The target was the high-potential iron-sulfur protein from Verrucomicrobiota: MNNRRQFLSRLVAGVPATMAGLAIAQTPPPPPVVKLEESDPVAMALGYKTDTTKVDSTKYPQHKPDQICADCALLTGAVKDGYAPCSAFGNKLVTEKGWCSVYVKRPEPAK

The starting binder was a nanobody, numbered sequentially along its chain: EVQLVESGGGLVQPGGSLRLSCAASGGILSDYVMGWFRQAPGKEREFVAAIYLGGDDTAYADSVKGRFTISADNSKNTAYLQMNSLKPEDTAVYYCAKFDYDFTEDWGQGTLVTVSS

Nothing was measured in the lab, so every structure and every effect described here is a computed prediction.

Should F103S be adopted, the prediction ran, the target would be held far more weakly. In CDR3 of the starting binder, Phe103 lay against the target's loop of Leu75, Thr76, Gly77 and Ala78, and against its Arg106. With serine there, the complex could not be placed reliably. A small polar side chain probably could not cover the surface that the ring had spanned.

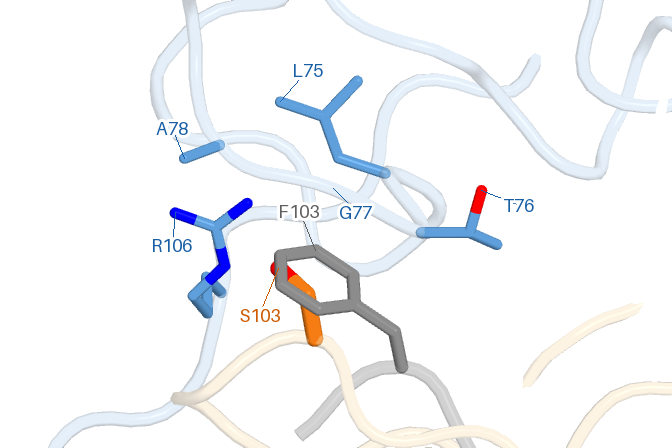
F103S beside target Leu75 to Ala78 and Arg106, with the old side chain gray, the new one orange and the target's residues blue. Here and below, any dashes link polar atoms that lie close in one sampled model; the text follows the consensus of the predictions, so the two can differ.

If the binder underwent F99S and E105N, its complex with the target was expected to form much less readily. Both positions lie in CDR3, where Phe99 had rested on the target's Leu74 and Ser87, and Glu105 on its Thr76. This candidate had no dependable binding geometry. Losing a hydrophobic ring beside a leucine was a plausible cause, but a negative charge went with it, and the effects could not be separated.

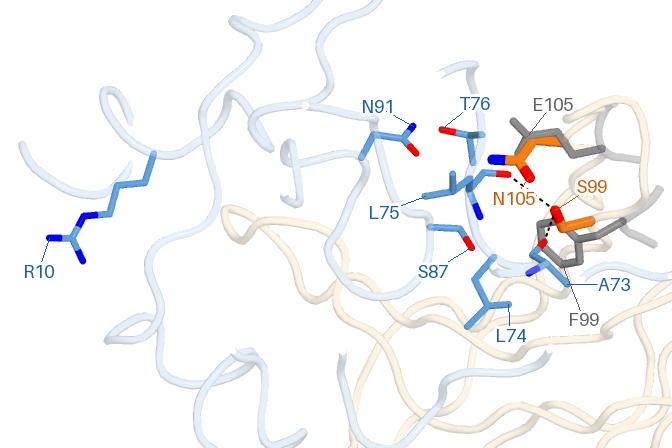
F99S and E105N, with target residues including Leu74, Thr76 and Ser87.

The modelled grip of the D106P variant on the target loosened. The binder's Asp106, at the end of CDR3, had made no consistent contact, yet with proline the placement became uncertain, so no particular lost contact explained the result. Proline restricts the backbone and lacks an amide hydrogen, which may have disturbed the neighboring loop.

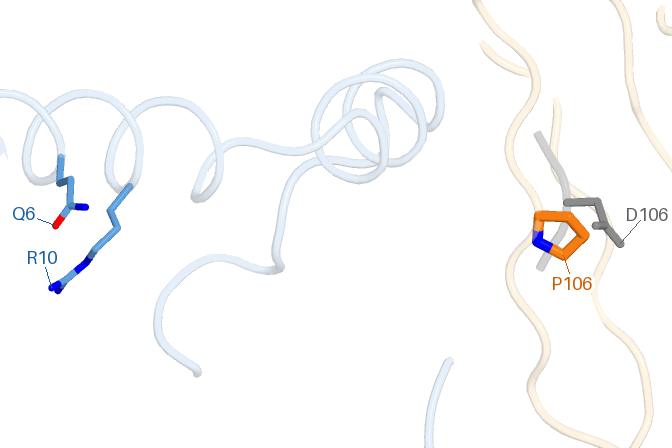
D106P, with target Gln6 and Arg10.

Against the parent sequence, Y32L was predicted to make a poorer binder. Tyr32, in CDR1, only grazed the target's Pro107, and leucine did the same. However, the binder shifted on the target, and its Tyr101 lost contact with target Glu108. The ring at position 32 may therefore have mattered more for supporting the binder's loops than for touching the target.

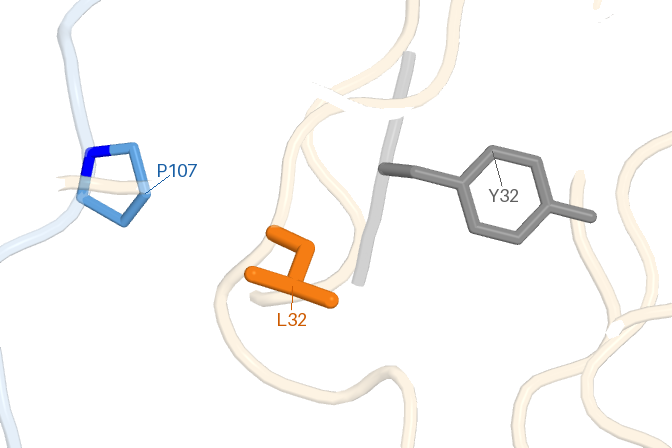
Y32L, with target Pro107.

The model suggested that Y52R with F103Y left affinity for the target higher than before. In CDR2, Tyr52 had brushed the target's Val104 and Pro107, whereas arginine ran lightly along the whole stretch from Val104 to Glu108. The binder's Tyr103 kept the contacts that phenylalanine had made. In CDR1, Asp31 and Val33 now settled against target Pro107, and Asp31 formed a hydrogen bond to the backbone of target Glu108. Closer engagement of this segment may have explained the gain, though this candidate could not show which swap was responsible. Both were carried into the new parent sequence.

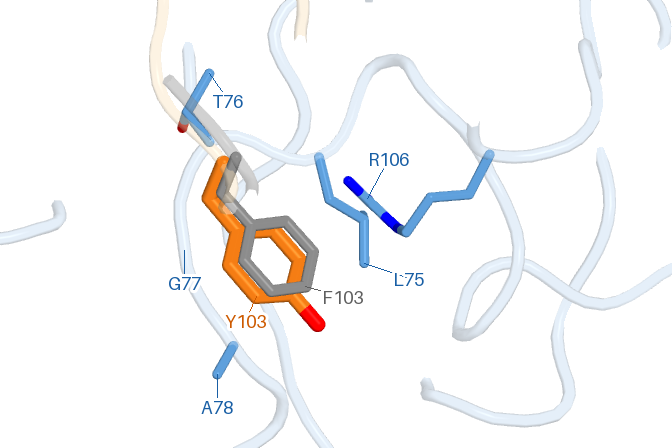
F103Y, with target Leu75 to Ala78 and Arg106.

Were Y103D adopted, the target was expected to be held much more weakly. The binder's tyrosine had covered target Leu75 to Ala78 and Arg106, and aspartate left no trustworthy arrangement of the complex. An acid near an arginine can look attractive, but this short, charged side chain was probably a poor substitute for a broad ring on a largely uncharged patch.

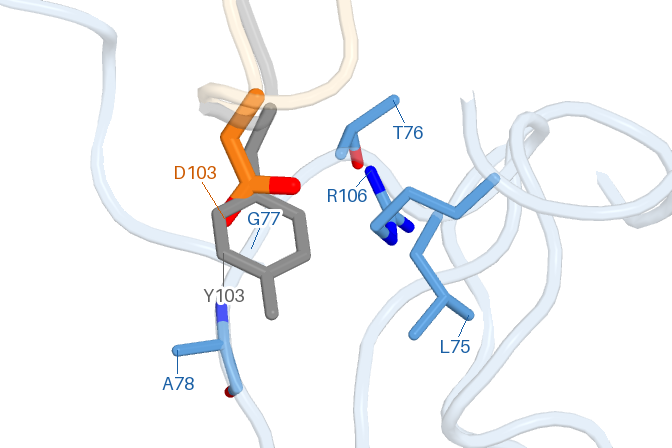
Y103D laid onto the earlier design's pose, with target Leu75 to Ala78 and Arg106.

If the binder underwent Y101L, the complex was predicted to form far less readily. Tyr101, in CDR3, had leaned on the target's Glu108 and Pro109 while its backbone hydrogen-bonded to target Arg106. The leucine candidate could not be docked with confidence. Since leucine offers the same backbone groups, the side chain was the likely cause: aromatic rings stack well on proline, and a branched aliphatic group has no such flat face.

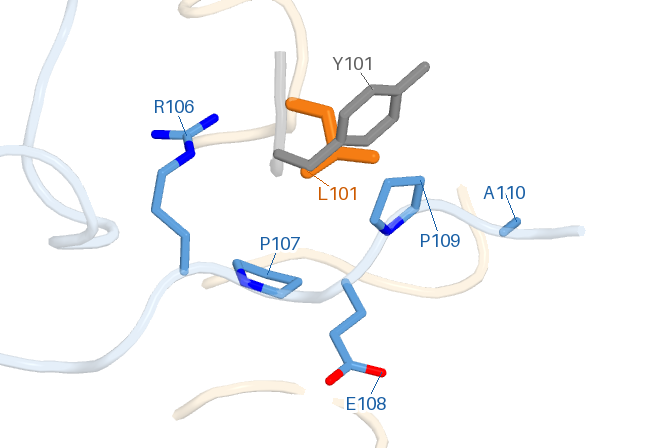
Y101L, with target Arg106 to Ala110.

With D100F and Y101I, the computed grip on the target loosened sharply. In CDR3, Asp100 had made a backbone hydrogen bond to target Arg106, whereas phenylalanine found no lasting contact. Ile101 touched the target's Arg106 and Pro109 but lacked the tyrosine's backbone bond and its contact with Glu108. The binder moved, and its Asp31 lost the bond to the target's Glu108 backbone. Either swap could have unsettled the hold on this segment.

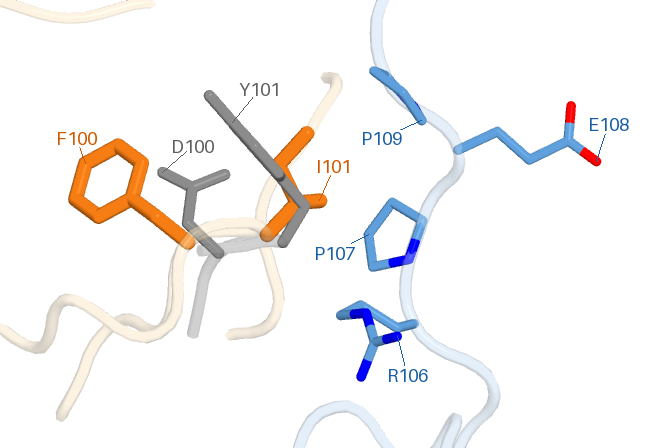
Y101I and D100F, with target Arg106 to Pro109.

Set against the parent sequence, D31F with Y101I was predicted to give a much poorer binder. Asp31 had touched target Pro107 and accepted a hydrogen bond from the backbone of Glu108, something a phenylalanine side chain cannot do. Isoleucine also removed the ring lying on target Glu108 and Pro109. No reliable pose emerged, perhaps because both holds on this stretch were altered together.

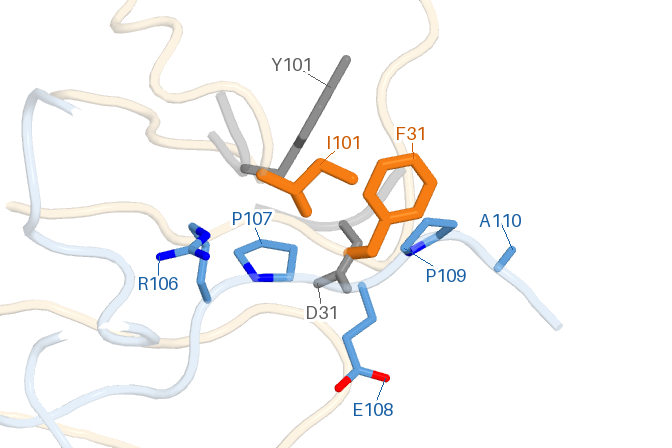
Y101I and D31F, with target Arg106 to Ala110.

The model suggested that E105D left affinity far higher than before. Aspartate rested on target Thr76 just as glutamate had, with the same charge on a side chain shorter by one methylene. Elsewhere, the binder's Tyr101 gained contact with target Pro107. The shorter, less flexible acid may have let CDR3 seat more snugly, although the contacts hardly accounted for so large a gain. The swap joined Y52R and F103Y in the parent sequence.

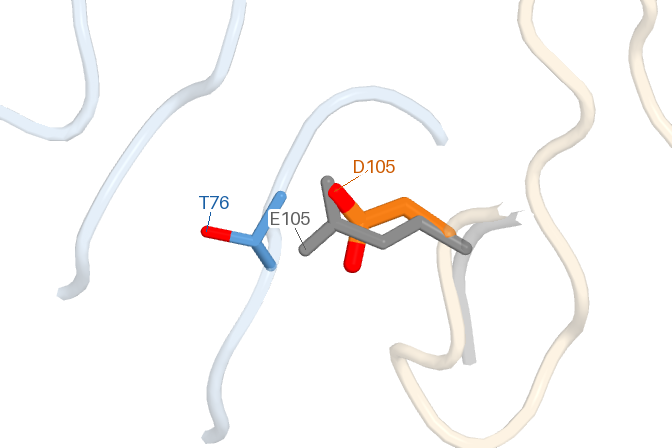
E105D, with target Thr76.

Should Y103R be adopted, the forecast was for a far weaker hold on the target. In this parent sequence, the binder's Tyr103 both covered its usual patch and hydrogen-bonded to target Arg106. Arginine kept contact with the target's Gly77, Ala78 and Arg106 and bonded to the backbone of Ala70, but gave up Leu75 and Thr76. The binder shifted, and its Tyr101 came away from target Pro107. Putting a positive charge close to Arg106 probably added repulsion to the lost packing.

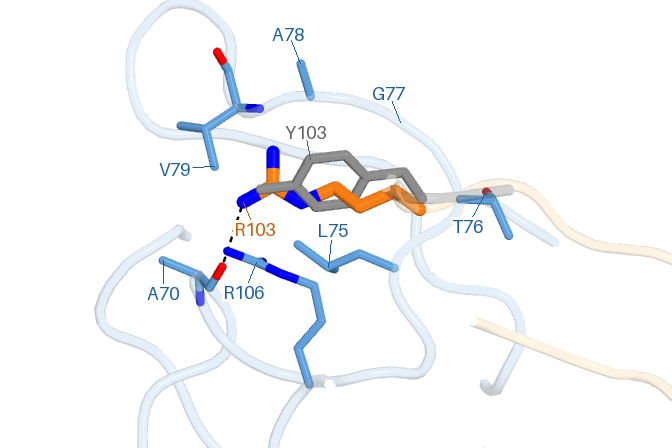
Y103R, with the old binder laid onto the new pose and target residues including Ala70, Leu75 to Ala78 and Arg106.

If the binder underwent Y32I and Y101I, its complex was expected to form much less readily. Tyr32 had only skimmed target Pro107, while Tyr101 lay along Pro107, Glu108 and Pro109. With both rings gone, the binder's position was left unresolved. This agreed with the earlier leucine swaps at each site, without revealing how much either isoleucine contributed.

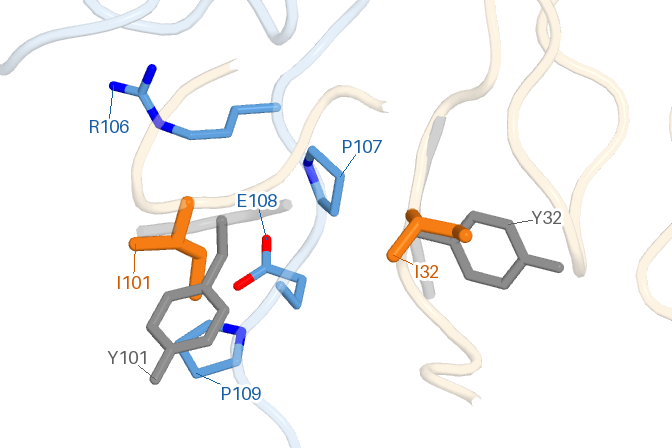
Y101I and Y32I laid onto the earlier design's pose, with target Arg106 to Pro109.

The predicted grip of the Y103L variant loosened. Leucine still reached the target's Leu75, Gly77, Ala78 and Arg106, but it lost Thr76 and the hydrogen bond to Arg106, and the binder's Tyr101 no longer met target Pro107. The penalty was milder than for serine, aspartate or arginine, suggesting that nonpolar bulk did part of the job here.

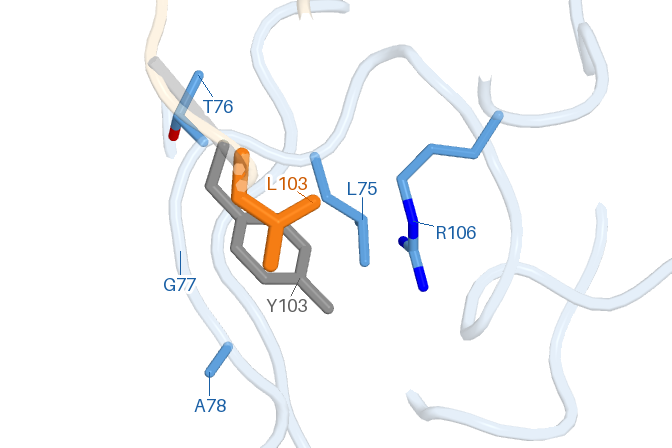
Y103L, with target Leu75 to Ala78 and Arg106.

Compared with the parent sequence, F99W with Y101R was predicted to leave a far poorer binder. Trp99 kept phenylalanine's contacts with target Leu74 and Ser87 and added a hydrogen bond to Ser87. Arg101 touched the target's Pro107 and Pro109 and made a backbone bond to Arg106, but lost Glu108. The binder's Asp31 also lost its bond to that glutamate's backbone, and contact with target Ala88 passed from framework Phe47 to Phe37. The new hydrogen bonds apparently did not compensate for a bulkier ring at 99, a missing ring at 101, or both.

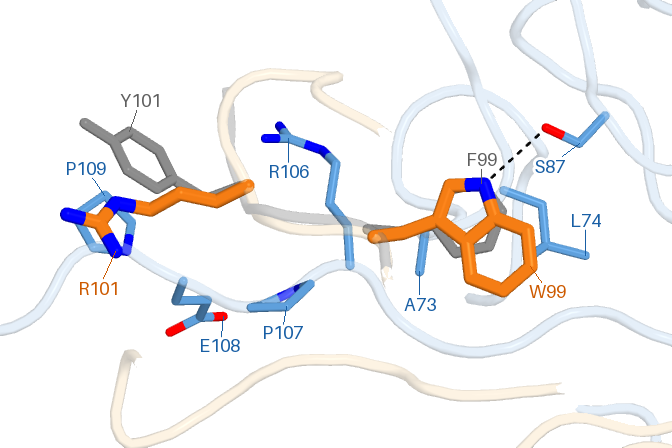
F99W and Y101R, with target residues including Leu74, Ser87 and Arg106 to Pro109.

The model suggested that Y103F left affinity lower than before. Phenylalanine covered the same target residues as tyrosine, but the hydrogen bond to Arg106 disappeared, as did the contact between the binder's Tyr101 and target Pro107. Because this swap removed only a hydroxyl, it showed that the predictions favored tyrosine here in its own right, probably for that bond. What Arg52 contributed remained unknown.

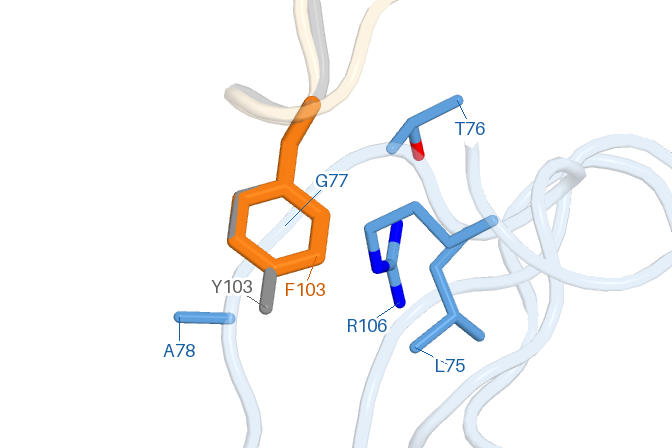
Y103F, with target Leu75 to Ala78 and Arg106.

Were D100S and Y101F adopted, the target was predicted to be held more weakly. Ser100 made only glancing contact with target Arg106 and Pro107, as Asp100 had in this parent sequence. Phe101 preserved the packing along target Pro107 to Pro109 and made a backbone bond to Arg106. The contacts thus offered little explanation, though the missing charge or hydroxyl may have mattered. The loss was smaller than in the candidates with no ring at 101.

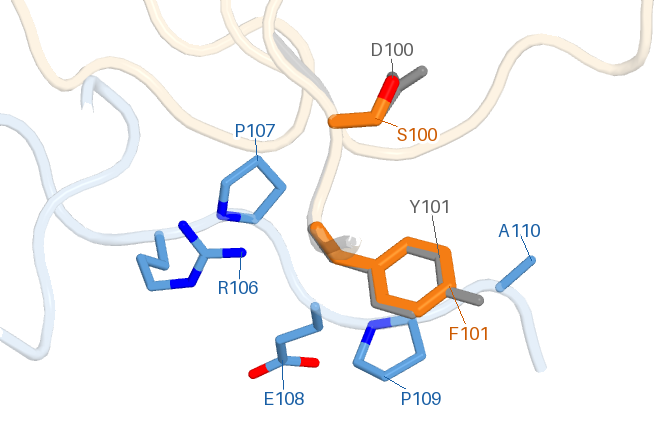
Y101F and D100S, with target Arg106 to Ala110.

If the binder underwent F99L and Y101F, the complex was expected to form far less readily. Phe99 had sat on target Leu74 and Ser87, and Tyr101 on Pro107 to Pro109, but this candidate yielded no convincing pose. Phe101 had been compatible with a defined interface in the previous candidate, so suspicion fell on the smaller, nonaromatic Leu99, although that swap was never tested alone.

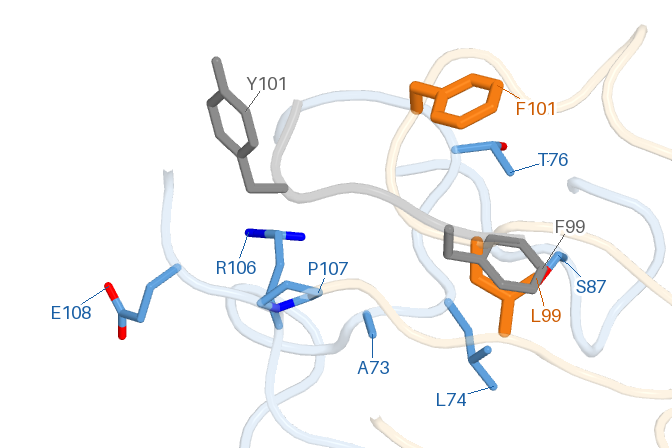
F99L and Y101F laid onto the earlier design's pose, with target residues including Leu74, Ser87 and Arg106 to Glu108.

The best design overall carried Y52R, F103Y and E105D, had a confidently modelled interface, and was predicted to bind far better than the start: EVQLVESGGGLVQPGGSLRLSCAASGGILSDYVMGWFRQAPGKEREFVAAIRLGGDDTAYADSVKGRFTISADNSKNTAYLQMNSLKPEDTAVYYCAKFDYDYTDDWGQGTLVTVSS

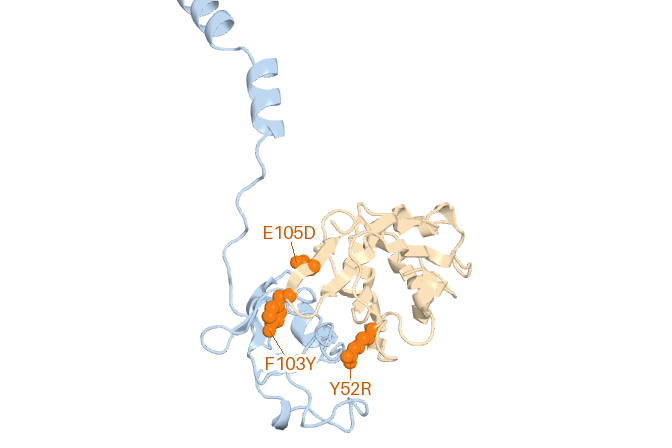
The whole final complex, with the target pale blue, the binder pale orange and the side chains that differ from the start as orange spheres.

For this target, the predictions favored a binder whose CDR3 laid aromatic rings on target loops. Tyrosine was preferred at binder position 103, covering target Leu75 to Ala78 and hydrogen-bonding to Arg106. Phenylalanine and leucine cost something there, and small or charged residues cost much more. Tyrosine was also favored at 101, along target Pro107 to Pro109, as was phenylalanine at 99, on Leu74 and Ser87, although 99 was only ever changed alongside another position. At 105, beside target Thr76, aspartate was strongly preferred to glutamate.

Around that core, the binder's Asp31 bonded to the target's Glu108 backbone, and Val33 lay on Ala73 and Pro107. The binder's Phe37, Phe47 and Ala59 supplied nonpolar packing across the target's Leu74, Ser87, Ala88 and Val102. These supporting positions were never varied singly, nor was Arg52, so their preferences were less certain.

The predictions argued against removing the CDR3 rings, putting a positive charge at 103 beside target Arg106, or introducing proline at binder position 106. They also favored keeping the binder's Tyr32 and, more tentatively, Asp100, even though both made little direct contact in the best design.